User: The target is a DoxX family protein from Bacteroidota: MNSFFSPSVKIWYEPGMTLIRIITGLFMVYHGVEVFDAKQMQEYTKWLTDLKFPSPAIMAYLGKTAEFIGGCCITLGLFTRVTVWPMILTMLGVCFGMGKGKIFYEDQHPFMFVLIGLIFFFNGPGRYSVDQALFGRK

The starting nanobody is: EVQLVESGGGLVQPGRSLTLSCAASGFGYGPYYYGWYRQAPGKQRELVAAILSDGIIYADSVKGRFTISRDNAKNSIYLQMNSLRPEDTALYYCAAIRYYYGLRTYWGQGTQVTVSS

The predicted pose of the binder on its target:
Amino acid sequence: MNSFFSPSVKIWYEPGMTLIRIITGLFMVYHGVEVFDAKQMQEYTKWLTDLKFPSPAIMAYLGKTAEFIGGCCITLGLFTRVTVWPMILTMLGVCFGMGKGKIFYEDQHPFMFVLIGLIFFFNGPGRYSVDQALFGRK
Amino acid sequence: EVQLVESGGGLVQPGRSLTLSCAASGFGYGPYYYGWYRQAPGKQRELVAAILSDGIIYADSVKGRFTISRDNAKNSIYLQMNSLRPEDTALYYCAAIRYYYGLRTYWGQGTQVTVSS
């Protein structure tokens, strides 16, 4: 008999994991839409230039584009095992490139997105996803 | 919301010192760079000093004269300005940048520093 405390029992697994995936994707889209705001992208580029980062405009646009496109795909559950990697790699770049690896302190927040991305890489997007519609068995 | 309030500006004689303070409020958990910018009349805003994750950057014109520091307990950022020159006359802005998800910039209102006989 499975009980509420049994480690093998899954509680609201499909809707719960779907909700987390969609919220995660929407967070990435929220920040990634800045790629379409030329004024904000100029401000972003200016700071990277002033702080002497290499290729400031490329860093800014590549990062925001990865957040936007990756976020859209994660939200939809489309090509999920591939599209979590733009998010993971961008957040690793934040943690170790800009933050110098302070993942137990200042860089913990972006590192949590690395962990969330890995969860969906291991697990997949679940049944409420475009991947299920395209690649799932009927 | 993030708010930055500068203080400590004023009129000083060349060669004297001045300490600027920036009180920060509304900062939540997250990674930030902190800095001081200045804007002289008719010129573009320029970086004076910044505190990064693993170091401090100074503009070449202020190296050896200015010192930026932070007091996390008071949530405050300081700029110690020594050996002031007339060309340091400017409106000084405290700035913060959240570098997670790319940069998001916050600016103070500015405090005037005038170096004159």

How does it sit?

Expert: Its CDR3 loop lies against the target's helices, with I97 and L103 on target W47, Y99 and Y100 on target V94, and Y101 on target H31. CDR1, CDR2 and some framework residues extend the interface around target D50 and L51. Numbering is sequential along each chain, with no antibody scheme. All structures and binding effects here are computed predictions, not experimental findings.

User: The first round is Y101K. The binder's tyrosine rests against target H31 and F113. What does lysine do?

Expert: It is predicted to weaken binding, so the starting design stays. The variant cannot be placed reliably, though a charge may be costly beside those target rings.

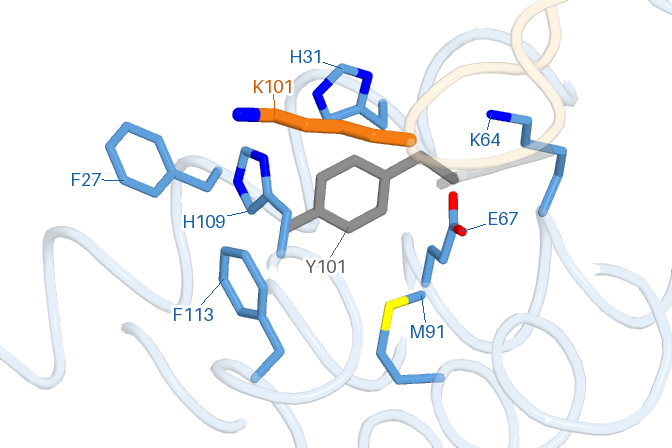
Y101K overlaid on the earlier pose near target H31 and F113, with the old side chain gray, the new one orange and target residues blue. These views use one predicted model apiece and draw its polar contacts as dashes; the description keeps to bonds found in a majority of the models.

User: What about Y29P/Y33W/I97T/R104K? Binder Y29 contacts target Y105 and Q108, Y33 meets target L51, F53 and M98, I97 touches target W47, and R104 forms a salt bridge with target E34.

Expert: The set is predicted to strengthen binding and becomes the best design so far. The pose shifts. Binder W33 lies against target W47, L51 and K100, keeping a hydrogen bond to the target's M98 backbone, and T97 stays on target W47. Binder Y58 gains a backbone hydrogen bond to target K52, while binder P29 and K104 make no lasting contact. The larger ring may cover this largely hydrophobic patch better, but this round isolates no mutation.

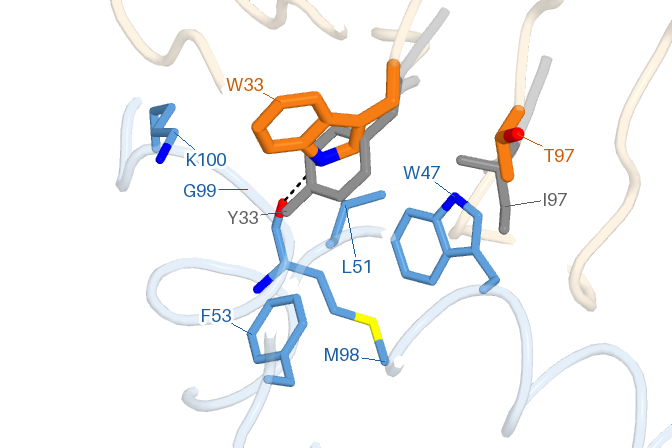
Y33W and I97T among target W47, L51 and M98.

User: Binder T97 touches target W47. What if T97I alone restores isoleucine?

Expert: That is expected to hurt, so threonine stays. Isoleucine still meets target W47, but binder Y99 loses its contact there, and binder Y58 loses its bond to target K52. The smaller threonine probably lets its neighbors settle closer.

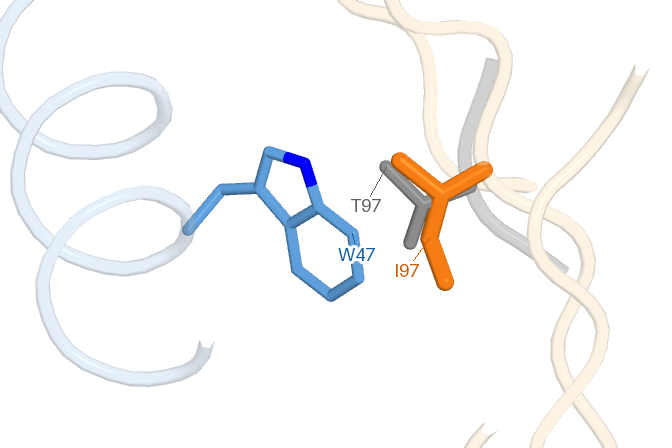
T97I beside target W47.

User: How does P31H/L52M/Y101Q/G102N fare? Binder P31 touches target E106, L52 target G99 and K100, and Y101 now target H109, while G102 grazes target H31, E34, Q40 and Y44.

Expert: It is computed to be unfavorable and is dropped. Binder Q101 makes a backbone hydrogen bond to target H31 and N102 bonds to target E34, while Y100 loses its bond to the target's E106 backbone. The new polar contacts may not repay the cost of shedding water.

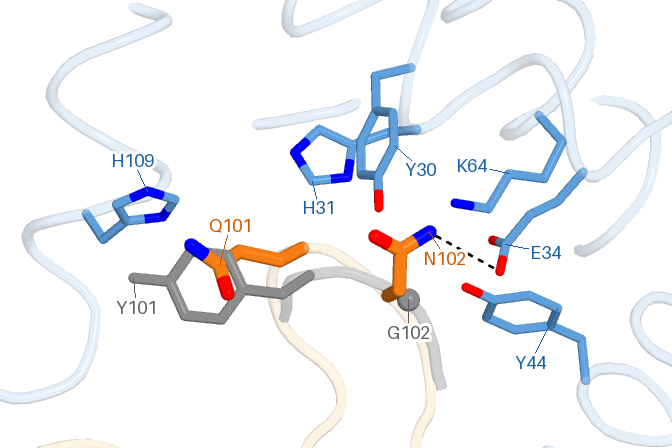
Y101Q and G102N near target H31, E34 and H109.

User: And P29Y/G102R? Binder P29 has no stable partner, and G102 only brushes the area around target E34.

Expert: This pair is predicted to boost binding, and both mutations carry forward. Binder Y29 meets target H109, while R102 lies along target Y30 and E34 and hydrogen-bonds to the former's backbone. Both plausibly fill unused space, so the credit cannot be divided.

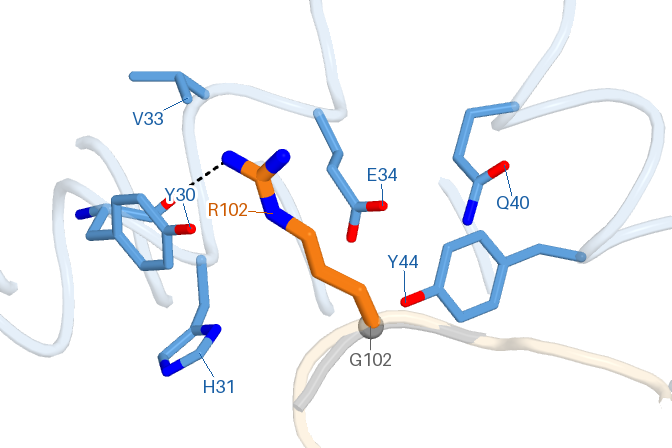
G102R near target Y30 and E34.

User: Next is L52I/D54L/I57N/Y100H. Binder L52 sits on target G99 and K100, and I57 on target L51 and K52. Binder D54 skims target K100, and Y100 skims target V94 and H109.

Expert: Binding is predicted to weaken sharply, and the set is discarded. Binder I52, N57 and H100 make only glancing contact, and L54 has no steady partner. Looser CDR2 packing is a likely contributor.

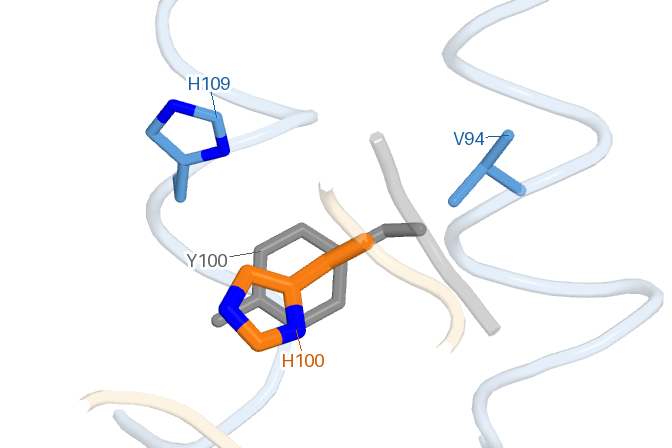
Y100H beside target V94 and H109.

User: What about Y101P? In the best design so far, this tyrosine contacts target H31 and hydrogen-bonds to target H109, with backbone bonds to target Y44 and K64.

Expert: Proline is predicted to strengthen binding greatly, and it is kept. It retains only the contact with target H31, but neighboring binder Y100 now presses on target M91 and V94 and hydrogen-bonds to target H109. Proline restricts the backbone, which may hold the loop in a shape that seats that neighbor.

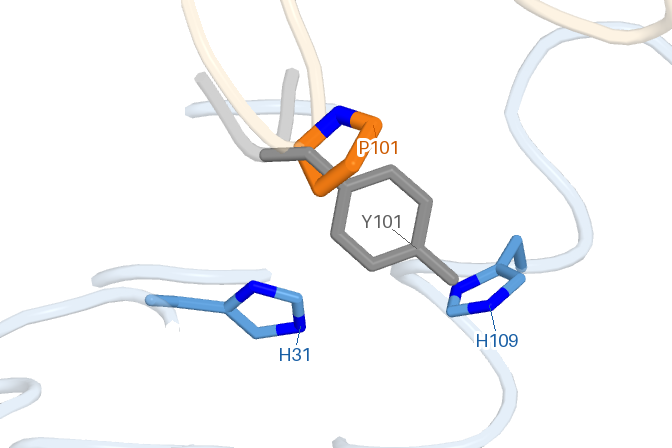
Y101P beside target H31 and H109.

User: How about I57F/Y99R? Binder I57 touches target L51 and K52. Binder Y99 lies among target W47, V94, M98 and G99 and hydrogen-bonds to target D107.

Expert: The pair is computed to be strongly unfavorable and is not kept. Binder F57 has the same partners. Binder R99 forms a salt bridge with target D107 but loses the packing on target V94, M98 and G99, and binder Y58 and D60 lose their bonds to target K52. Charge pairing seems a poor substitute for the ring, although the bulkier F57 could share the blame.

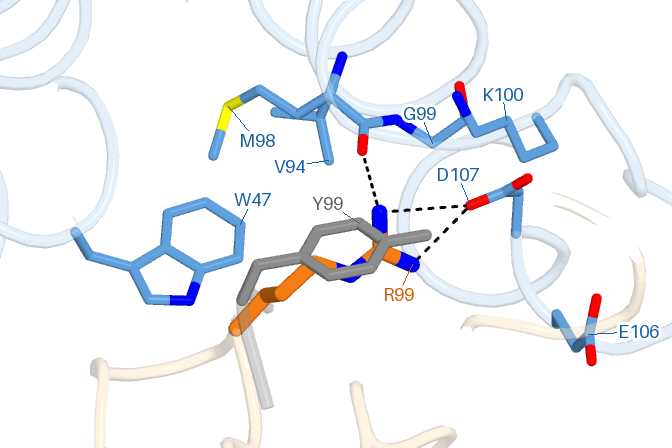
Y99R among target W47, V94, M98 and D107.

User: Binder R102 runs along target Y30 and E34. Does R102K matter?

Expert: Predicted binding is essentially unchanged, and arginine stays. Lysine makes the same contacts, including the hydrogen bond to the target's Y30 backbone, which suggests that either long, positive side chain serves.

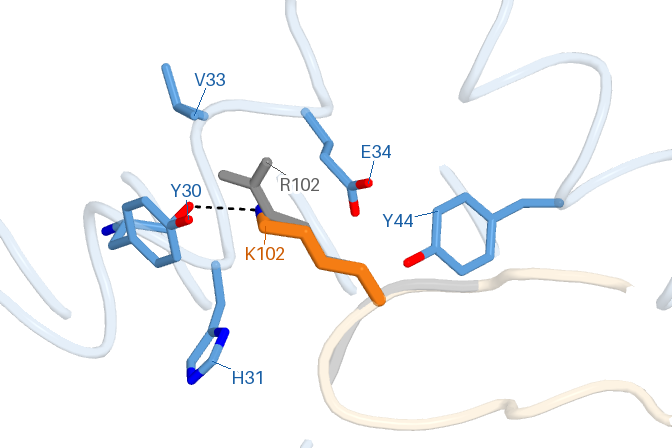
R102K near target Y30 and E34.

User: What does G30Y/L52T/Y100F/P101T do? Binder G30 has no regular partner, L52 meets target G99 and K100, Y100 target M91, V94, H109 and P110, and P101 target H31.

Expert: It is expected to hurt badly and is set aside. No dependable pose emerges, so contacts cannot explain the result. Losing both the proline and the tyrosine hydroxyl is one possible cause.

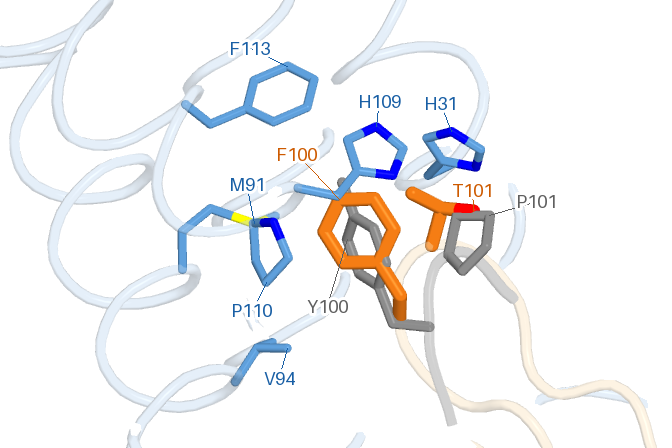
Y100F and P101T near target H31, M91 and H109.

User: And Y29F/G55M? Binder Y29 rests on target H109, and G55 hardly reaches target K100.

Expert: Together they are predicted to diminish binding, so neither stays. Binder F29 still meets target H109, and M55 now leans on target K100. These contacts offer no clear explanation.

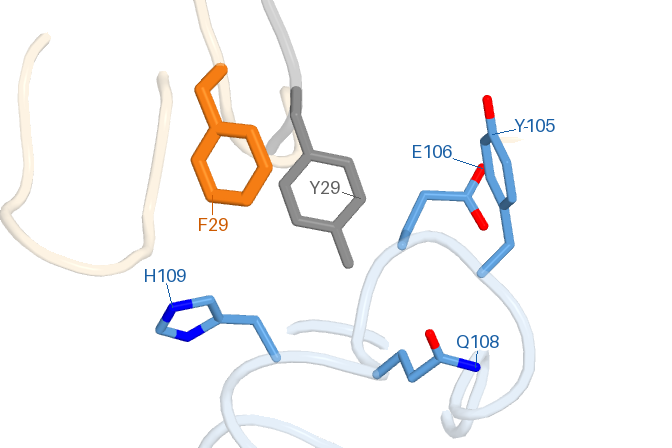
Y29F near target Q108 and H109.

User: This round is L52D/I57D/Y58D/Y100N. Binder L52 touches target G99 and K100, I57 target L51 and K52, and the Y58 backbone target K52. Binder Y100 sits among target M91, V94, H109 and P110.

Expert: The combination is computed to be highly unfavorable and is dropped. Binder D52 lands near the like charge of target E106, and binder D57 and D58 make only faint contact. Binder N100 keeps target V94 and the bond to target H109, but loses target M91 and P110. Repulsion and lost hydrophobic contact probably add up.

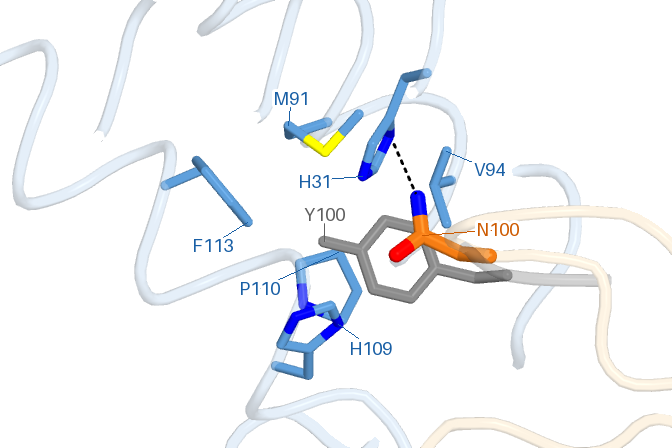
Y100N among target M91, V94, H109 and P110.

User: What of L52R/I57L/T97P/L103D? Binder L52 and I57 cover target G99, K100, L51 and K52, and T97 touches target W47. Binder L103 lies on target E43, Y44 and W47, with backbone bonds to target Q40 and Y44.

Expert: These mutations are predicted to diminish binding severely, and none is kept. The pose is too uncertain to read. Aspartate may suit the aromatic and acidic surface poorly, and a proline at 97 could distort the loop's base.

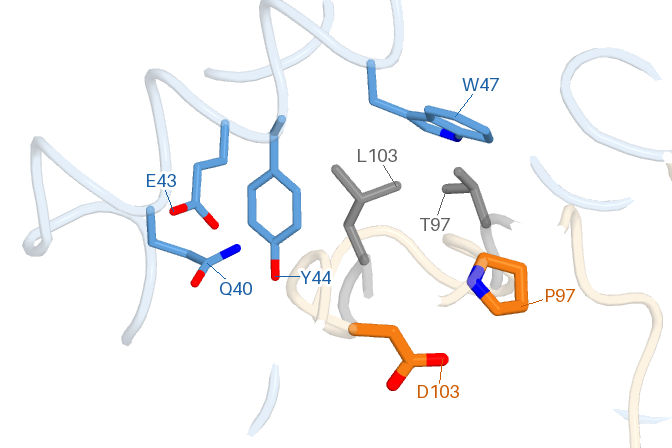
L103D and T97P near target E43, Y44 and W47.

User: How does L52D/R102I compare? Binder L52 rests on target G99 and K100, and R102 on target Y30 and E34.

Expert: It is expected to hurt, leaving the best design so far unchanged. Binder D52 keeps only target K100, and I102 only target E34. Isoleucine's side chain cannot hydrogen-bond to the target's Y30 backbone, which may matter, though either mutation could be responsible.

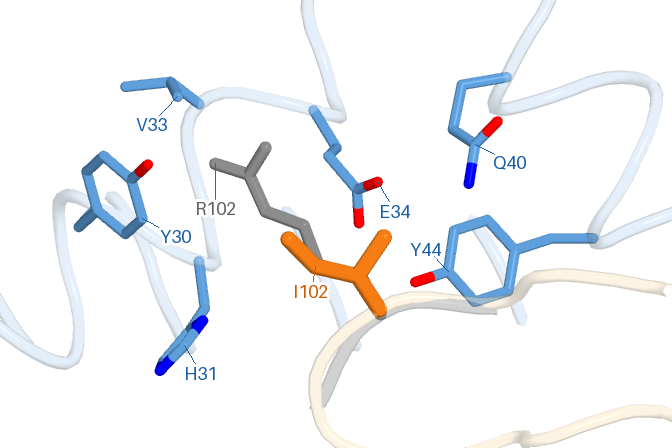
R102I near target Y30 and E34.

User: And L52E/Y100K? Again, binder L52 meets target G99 and K100, and Y100 target M91, V94, H109 and P110.

Expert: This is predicted to weaken binding greatly and is rejected. Binder E52 sits near the negative target D107. Binder K100 touches target H31 and V94 and forms a salt bridge with target E67, but also approaches the positive target K64. Like charges and the missing ring may outweigh that bridge.

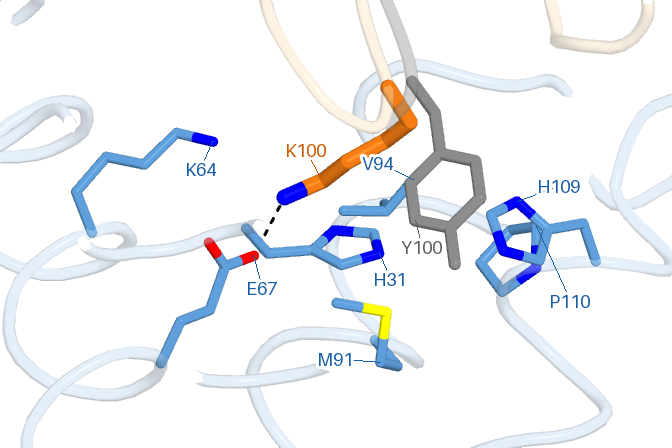
Y100K near target K64, E67 and V94.

User: Which design is best overall, and what does this target want?

Expert: The best carries Y33W/I97T/Y101P/G102R/R104K: EVQLVESGGGLVQPGRSLTLSCAASGFGYGPYWYGWYRQAPGKQRELVAAILSDGIIYADSVKGRFTISRDNAKNSIYLQMNSLRPEDTALYYCAATRYYPRLKTYWGQGTQVTVSS

It is predicted to bind far more strongly than the start, with a confidently modelled interface.

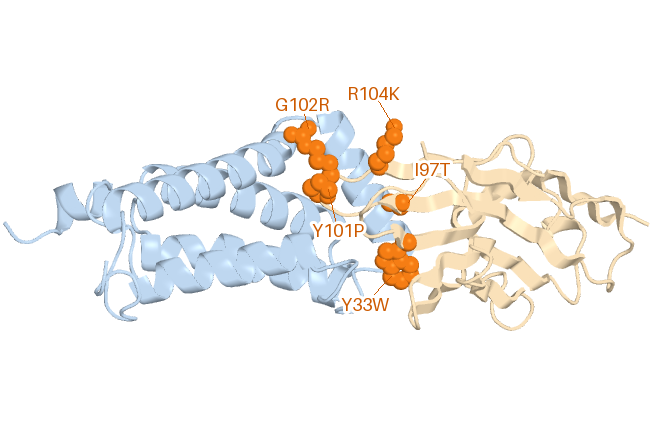
The final complex, with the target pale blue, the binder pale orange and side chains that differ from the start as orange spheres.

The predictions favor aromatic and hydrophobic cover around target W47, L51 and V94, supplied by binder W33, I57, Y99, Y100 and L103, with the two tyrosines also hydrogen-bonding to target D107 and H109. Single mutations give the clearest support: threonine over isoleucine at binder 97, proline at 101, and either arginine or lysine at 102, beside target E34. Binder L52 appears well suited to target G99 and K100, though it is never changed alone.

The predictions disfavor lysine at binder 101. Less certainly, because the mutations come in groups, they also disfavor charges at binder 52, 57 and 103 and replacing the tyrosines at 99 and 100, even when a new salt bridge forms.